# A minibinder for the edge strand of a DUF4406 protein

A tyrosine sat in a loop of the target, between a helix bearing positive charges and a strand rich in hydrophobic side chains. Together these features formed the site for a 93-residue minibinder on the DUF4406 domain-containing protein of Pseudoramibacter alactolyticus. All structures and outcomes described here were computed, so they are plausible predictions that no experiment has checked.

Target sequence: MAEQRIYIVGKITGLPRAVYQRNFEVVEDRLKRKGYVVVNPVKMIAGIGEAVFTYDEIMRVCLAALKTCDAIYLTKGWEDSRGAKIEKAEALKRGLIILEA

Starting binder: MSRARARLDGVPLAPPEQREREVAAYREALRPFIEDPRLRIRIEPEDDYGFRVTARSSRGGFTIIAPFGNERAHRLAVRLAEEEFRELLEALR

This is the structural model for those sequences.
């Protein structure tokens, strides 16, 4: 049985760290309880030491992880984020499912 | 038997007749939710890429876009839609 993997896309810019961390965590927990493998890019980037990398390097790491997934989950407010727009465009180019709740 | 990949870069899209069949199959798979009077559901082509499911109620909604011609993606999209529909209906309780 192949595990289905979902990448979380959401707004970070303009939000306090605690707010966007919790927003992504809530979605991650919900998807995990449904049996999905979840890529939470906020958690991923924090783990590799985001202060060491430029924005463009962080985006490249995120897009590489997104490319391994079956679907993206667009969180509310994603439209206000340049990074999220790039991620949605890449998901469409790759033929991923787009879920917007 | 092949495992369909989610990436479709440069791959020709399904012909119109197949697209219509896939939309109809998706509609049938979600029939119990489509028939619920508390929900407004549209299932429409999304360019040549795939199809879009839009669901709305008094308490919220969701959208799913899924590619044509990919059986694995179709099954995942149905599963995701069913989960979202059940949550949307619970919120209307």
């Amino acid at each position: 049985m192949a595990e289905q993997r979902i990448y979380i896309v959401g707004k970070i810019t303009g939000l306090p760290r605690a707010v966007y961390q919790r927003n992504f965590e809530v979605v991650e927990d919900r998807l995990k309880r449904k049996g999905y493998v979840v890529v939470n890019p906020v958690k991923m980037i924090a783990g590799i030491g985001e202060a060491v990398f430029t924005y463009d390097e962080i985006m490249r790491v995120c897009l590489a992880a997104l490319k391994t997934c079956d679907a993206i989950y667009l969180t509310k407010g994603w439209e206000d984020s340049r990074g999220a727009k790039i991620e949605k465009a890449e998901a469409l180019k790759r033929g991923l499912i787009i879920l917007e709740a | 038997m092949s495992r369909a990949r989610a990436r479709l870069d440069g791959v020709p899209l399904a012909p119109p007749e197949q697209r219509e069949r896939e939309v109809a199959a998706y509609r049938e798979a979600l029939r119990p939710f489509i028939e619920d009077p508390r929900l407004r559901i549209r299932i429409e082509p999304e360019d040549d890429y795939g199809f879009r499911v839009t669901a709305r109620s008094s308490r919220g909604g969701f959208t799913i876009i899924a590619p044509f011609g990919n059986e694995r993606a179709h099954r995942l999209a149905v599963r995701l839609a069913e989960e979202e529909f059940r949550e949307l209906l619970e919120a209307l309780r």

The binder's third strand paired with the target's edge strand, through backbone hydrogen bonds from binder T63 and I65 to target E100 and I98. Its third helix crossed the target's tyrosine, Y36, and offered glutamates to target R30 and K34. Each mutant was made from the template, the best design up to that point, and compared with it.

## R72K, E83Y and E87K

In the binder's helix, R72 formed a salt bridge with target D70, E83 hydrogen-bonded to target Y36, and E87 paired with target R30 and K34. Replacing them gave a far lower predicted affinity. The binder shifted, and although its Y83 lay against target K34 and Y36, neither new lysine found a steady partner. Reversing a charge beside the basic patch probably contributed.

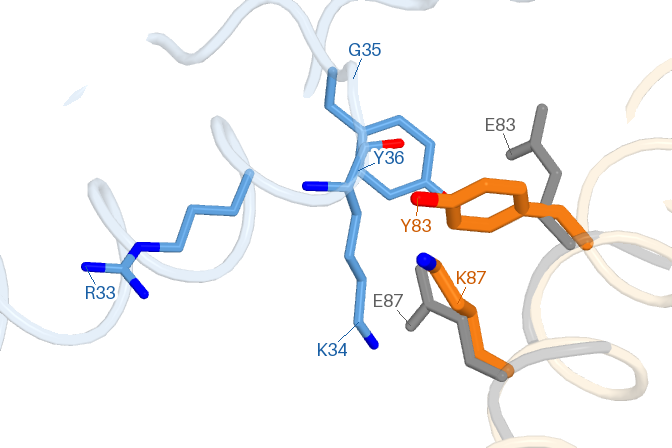
E83Y and E87K near target R33, K34, G35 and Y36, with old side chains in gray overlaid on the new pose, new ones in orange and target residues in blue. In every panel, a dashed line is a polar contact in that particular model; the description keeps to bonds found in a majority of the models.

## I65L, P67F and E84D

Binder I65 rested on target I98, P67 grazed target G95 to I97, and E84 reached target R30, K34 and L99. This mutant's predicted affinity was much lower. It could not be placed reliably on the target, so its contacts offered no explanation.

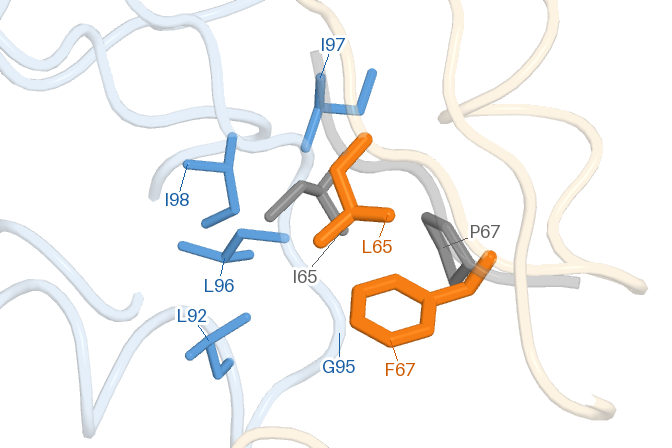
I65L and P67F beside target L92 and G95 to I98.

## Y49F and I64F

Binder Y49, in a loop, lay against target L92 and G95 and hydrogen-bonded to the backbone of target L96, while I64 touched target L99. Predicted affinity fell sharply. Both phenylalanines kept the nonpolar contacts, but the hydrogen bond vanished and binder E84 left target L99. The missing hydroxyl, the bulkier strand residue or both may have been responsible.

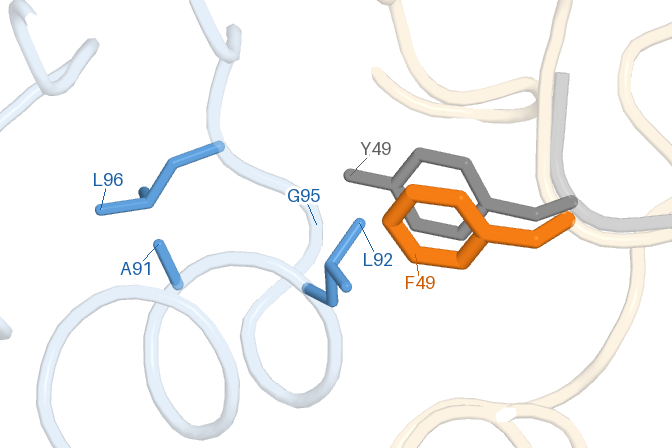
Y49F beside target A91, L92, G95 and L96.

## T63H and E87W

Binder T63 paired with the backbone of target E100, and E87 with the charges of target R30 and K34. The replacements left predicted affinity far lower. Histidine preserved the strand pairing and leaned on target E100, whereas tryptophan only brushed target R30, making the lost salt bridges the likelier cause.

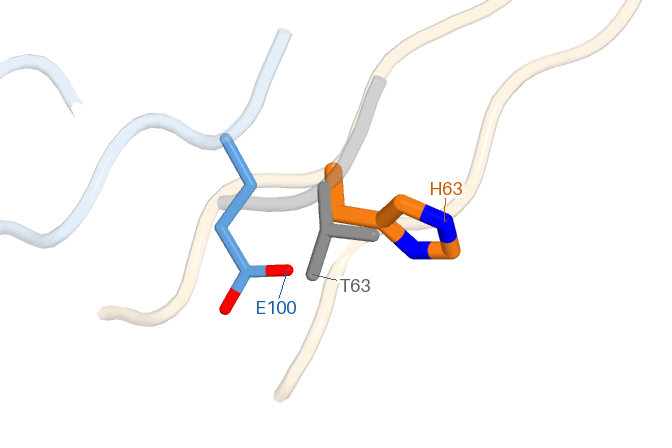
T63H beside target E100.

## Y49T and R79S

Binder Y49 occupied the patch around target G95, and R79 hydrogen-bonded to target Q4, Y36 and the K34 backbone. Predicted affinity was lower. Both new side chains appeared too short to hold those partners. Removing the ring at position 49 cost less here than the double phenylalanine replacement had, hinting that I64F contributed to that earlier loss.

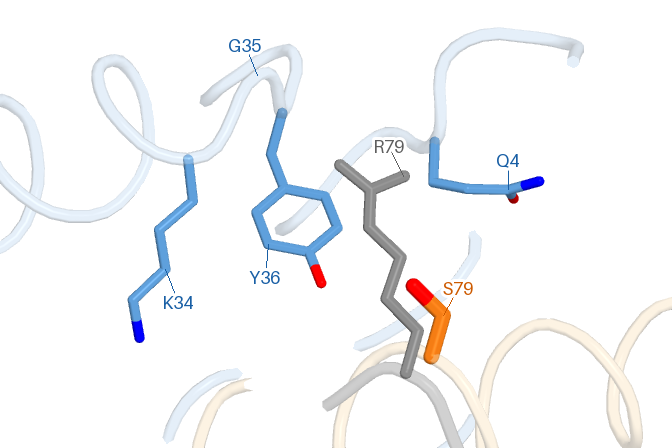
R79S near target Q4, K34, G35 and Y36.

## F62W and E83L

Binder F62 sat against target L99, while E83 touched target K34 and hydrogen-bonded to target Y36. A large drop in predicted affinity followed. Tryptophan additionally reached target Y73 and E100, but the binder shifted and its R79 lost target K34 and Y36. Leucine could not hydrogen-bond, so the broader packing probably failed to repay a weakened polar network.

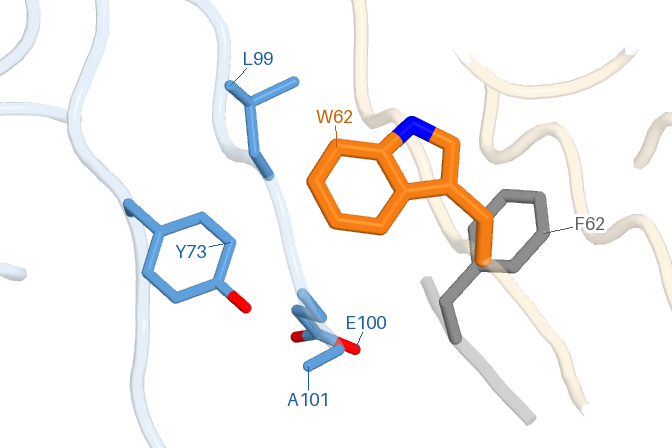
F62W among target Y73, L99, E100 and A101.

## F62Y, R79Q and E87Q

In the template, F62 met target L99, R79 spanned target Q4, K34 and Y36, and E87 faced the basic patch. The mutant had much lower predicted affinity. Tyrosine still touched target L99, but binder Q79 bonded only to target Q4, and binder Q87 made no salt bridge. Neutral amides seemed poor substitutes for these charged groups.

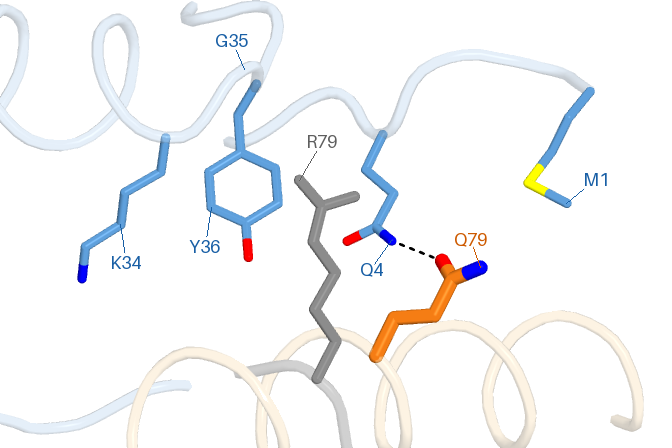
R79Q near target M1, Q4, K34, G35 and Y36.

## E83A and E87K

These binder glutamates together engaged target R30, K34 and Y36. With them replaced, predicted affinity was far lower. Alanine scarcely reached target Y36, lysine had no lasting contact, and binder R79 also lost hold of that tyrosine. Repulsion from the basic patch may have compounded the loss of attraction.

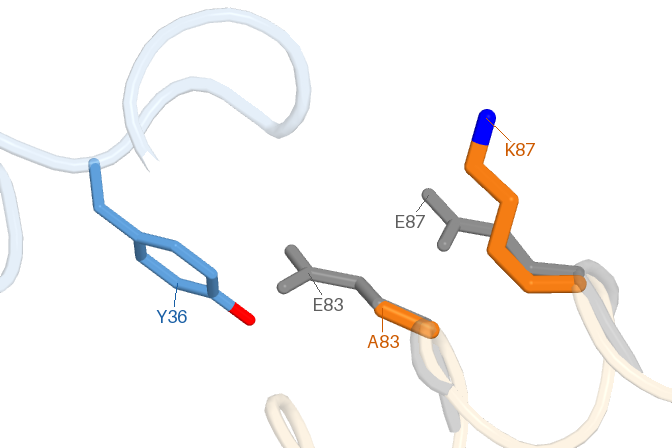
E83A and E87K with target Y36, the old binder overlaid on the new pose.

## I41V, V53I and L76M

Binder I41 and V53, in the first and second strands, had no steady target contact, while L76 sat among target Q4, Y36, D70 and I97. Predicted affinity was higher, and the mutant became the template with all three replacements. Methionine kept leucine's partners and added target I6 and A71. Its longer, unbranched chain plausibly fitted deeper into this hollow, although the strand replacements may also have helped.

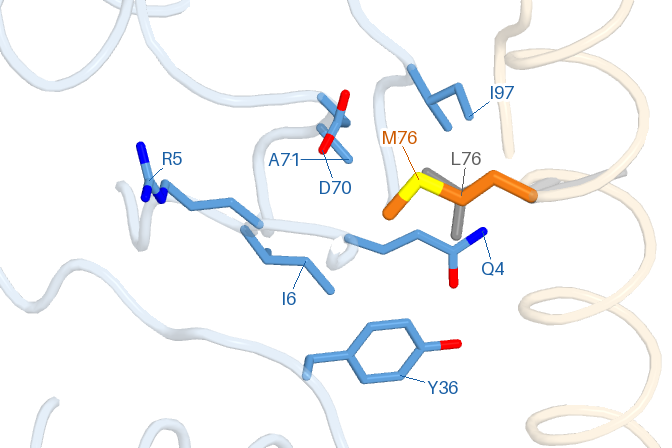
L76M among target Q4, I6, Y36, D70, A71 and I97.

## L8Y and D9A

In a binder loop, L8 had no stable partner and D9 just grazed target K93. Predicted affinity rose, and both replacements were carried into the template. Binder Y8 settled against target L92 and G95 and hydrogen-bonded to the target's L96 backbone, taking over from binder Y49. A tyrosine may have reached this patch more comfortably from position 8, but its effect was not separated from that of D9A.

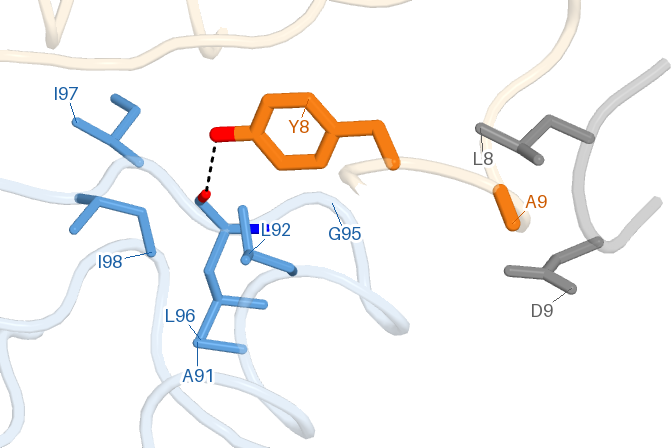
L8Y and D9A near target L92, G95 and L96, the old binder overlaid on the new pose.

## I65F, P67S and M76Y

Binder I65 lay on target I98, P67 skimmed target G95, and M76 filled the hollow beside target I97. The result was a far lower predicted affinity. Phenylalanine added contact with target L92, but binder Y76 lost target I6, Y36 and A71, and nearby binder R79 lost hydrogen bonds. A rigid ring probably could not follow methionine's path.

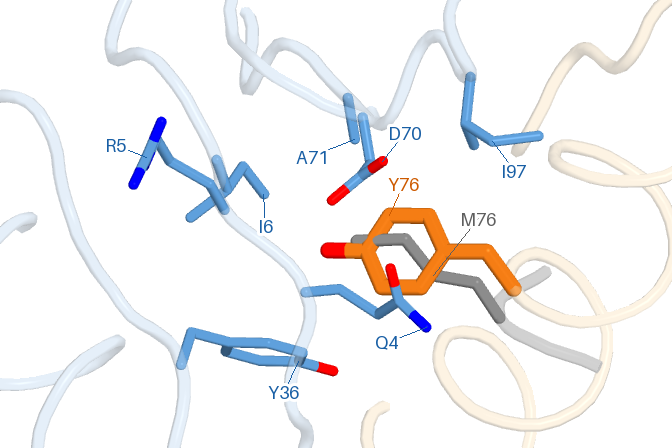
M76Y near target Q4, I6, Y36, D70, A71 and I97.

## F62K and I64P

Binder F62 and I64 both rested against target L99. Predicted affinity dropped steeply. Lysine gave up that contact, and although proline kept it, the backbone bond between binder T63 and target E100 disappeared. Proline, with its constrained backbone and no amide hydrogen, likely distorted the strand.

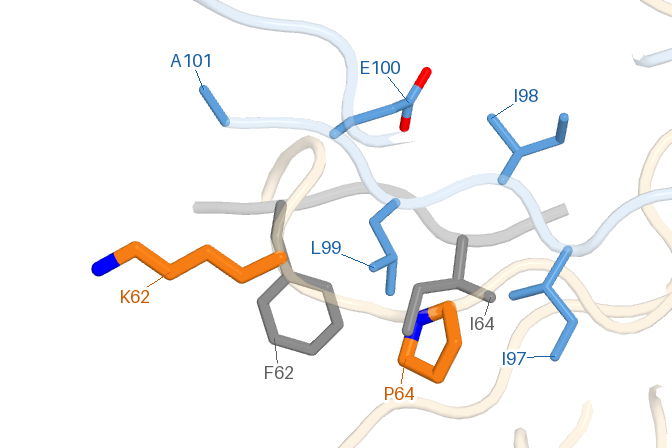
F62K and I64P along target I97 to A101.

## V11L and E84D

Binder V11 lightly touched target G95, while E84 paired with target K34 and lay against target L99. For this mutant, predicted affinity was much lower. Leucine made fuller contact with target G95, and aspartate kept the salt bridge but no longer reached target L99. Length may therefore have mattered alongside charge at position 84, though V11L could have shared the blame.

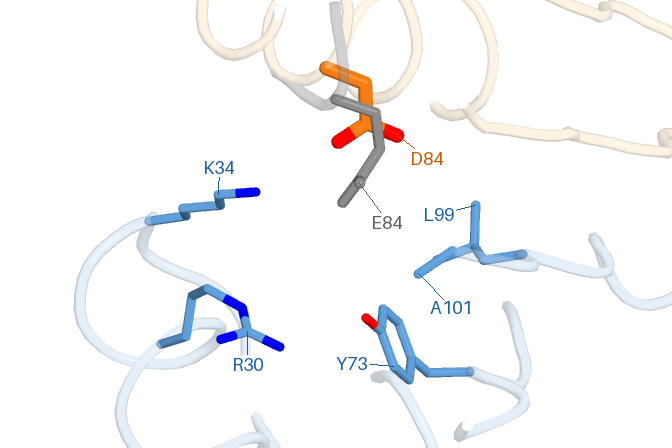
E84D near target R30, K34, Y73, L99 and A101.

## Y8L, I65V and R79M

Binder Y8 held the patch around target G95, I65 paired with target I98, and R79 bonded to target Q4, K34 and Y36. Predicted affinity came out lower. Valine preserved the strand contacts, but leucine disengaged and methionine merely rested on target Q4. The losses at positions 8 and 79 were the probable cause.

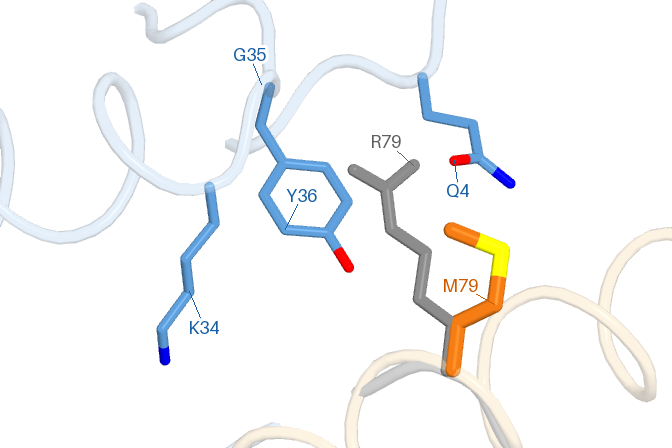
R79M near target Q4, K34, G35 and Y36.

## I65A, L80Q and E87D

Binder I65 contacted target I98, L80 leaned on target Y36, and E87 formed a salt bridge with target K34. These replacements lowered predicted affinity greatly. Each new residue kept its partner, and glutamine added a hydrogen bond to target Q4, yet binder M76 lost target I6, Y36 and A71. A polar neighbor may have unseated the methionine.

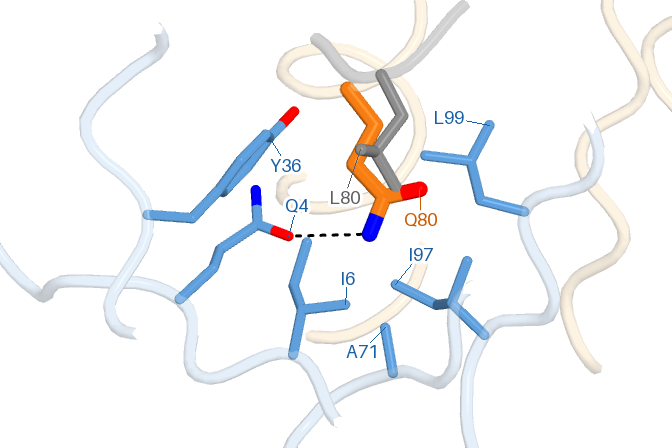
L80Q among target Q4, I6, Y36, A71, I97 and L99.

## F62M and A73L

Binder F62 and A73 touched target L99 and I97, respectively. Predicted affinity was lower than the template's. Leucine added target D70, while methionine traded target L99 for Y73, E100 and A101. Binder I64 and E84 also left target L99, suggesting that the new contacts did not make up for the disturbed packing there.

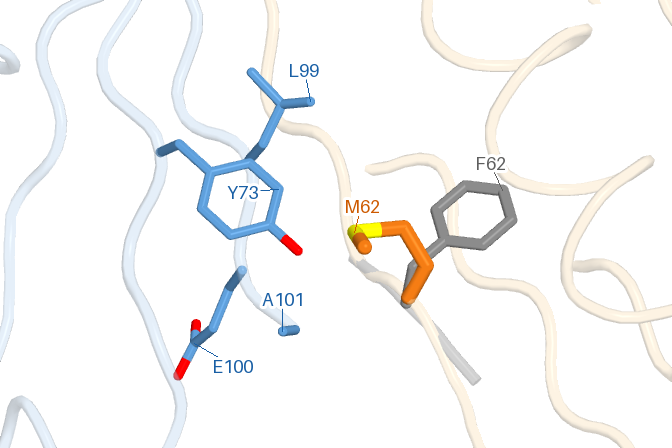
F62M beside target Y73, L99, E100 and A101.

## F62N, I65F and P67Q

Along the binder's third strand, F62 met target L99, I65 met target I98, and P67 brushed target G95. Predicted affinity proved far lower. Binder F65 reached target L92 and Q67 lay against target G95, which binder Y8 no longer touched, while asparagine hardly reached target L99. Crowding at one end of the strand and lost hydrophobic cover at the other were both plausible causes.

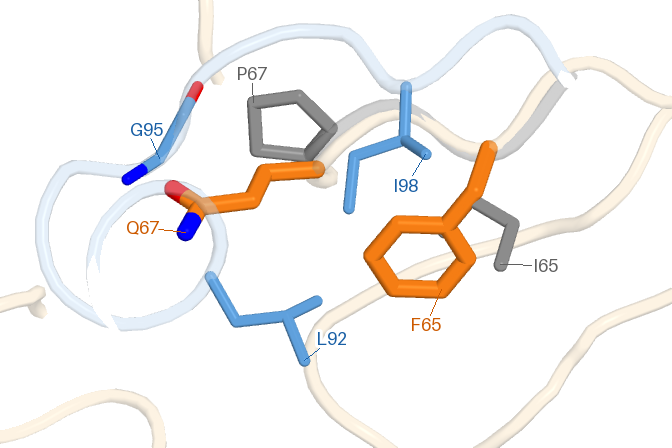
I65F and P67Q beside target L92, G95 and I98.

## F62Y and A77W

Binder F62 covered target L99, and A77 made glancing contact with target I97. The pair gave much lower predicted affinity. Tyrosine kept target L99 and added E100, but tryptophan gained nothing, and binder E83 lost its packing with target K34 and Y36. The large ring may have disturbed the helix, though the added hydroxyl could not be cleared of blame.

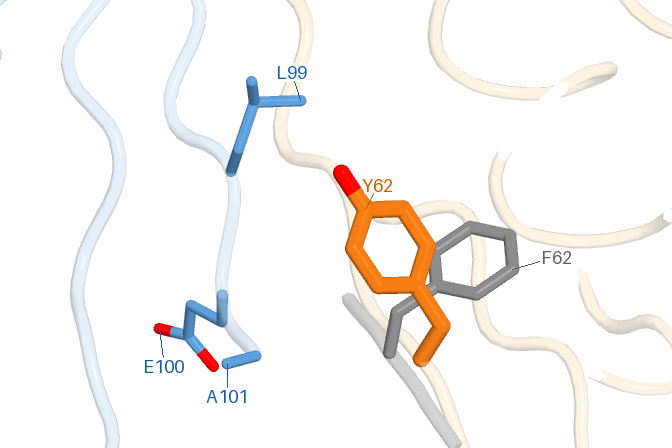
F62Y beside target L99, E100 and A101.

## Y8M, A77I and E84I

Binder Y8 bonded to the target's L96 backbone, A77 skirted target I97, and E84 spanned target K34 and L99. Predicted affinity fell far below the template's. Binder I77 made firmer contact with target I97, but neither M8 nor I84 held a partner. The extra packing apparently could not replace residues that combined polar bonding with nonpolar contact.

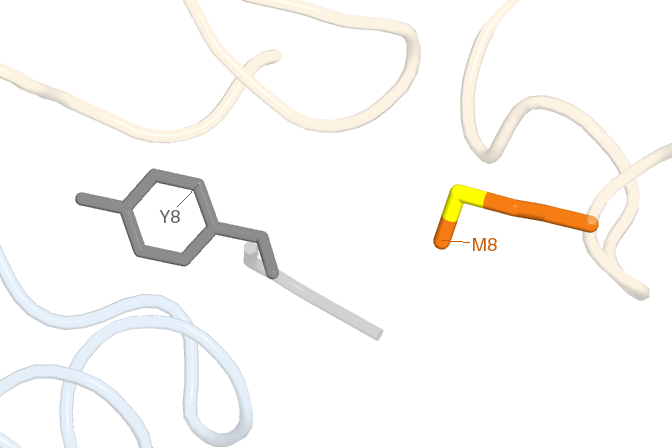
Y8M with the old binder overlaid on the new pose and no target residue close enough to draw.

## The best design and what the target favored

The best design carried L8Y, D9A, I41V, V53I and L76M. Its predicted affinity was higher than the starting binder's, and its interface was modelled with confidence.

Final binder: MSRARARYAGVPLAPPEQREREVAAYREALRPFIEDPRLRVRIEPEDDYGFRITARSSRGGFTIIAPFGNERAHRMAVRLAEEEFRELLEALR

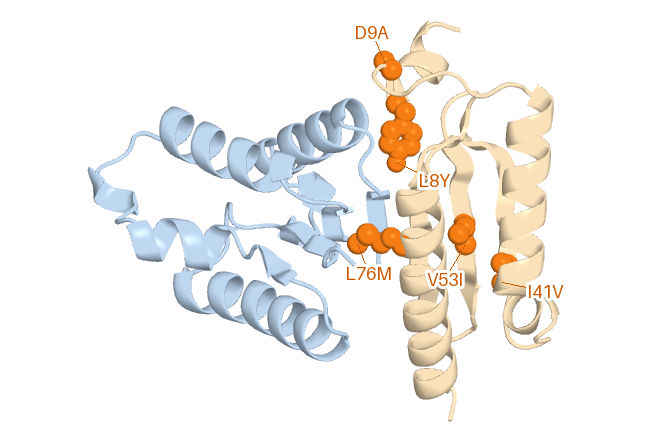
The final complex, with the target in pale blue, the binder in pale orange and side chains that differ from the start as orange spheres.

Because replacements always came in groups, the preferences of single positions remained inferences. The predictions favored a regular binder strand, with T63 and I65 paired to target E100 and I98, and hydrophobic F62 and I64 covering target L99. A loop tyrosine, at binder position 8 in the best design, supplied both a ring for target L92 and G95 and a hydroxyl for the neighboring backbone.

On the binder's helix, the predictions favored a flexible methionine at 76, leucine at 80 and small residues at 73 and 77. Around this nonpolar center, they favored long charged side chains: R72 for target D70, R79 and E83 for the hydrogen bonds around target Y36, and E84 and E87 for target K34.

Lower predicted affinity accompanied proline within the paired strand, a ring at binder position 76, glutamine at 80, every replacement tried at 62, and shortened, neutralized or reversed charges facing the basic patch. New contacts at the margins did not appear to compensate for loosening the binder's hold on target Y36 and L99.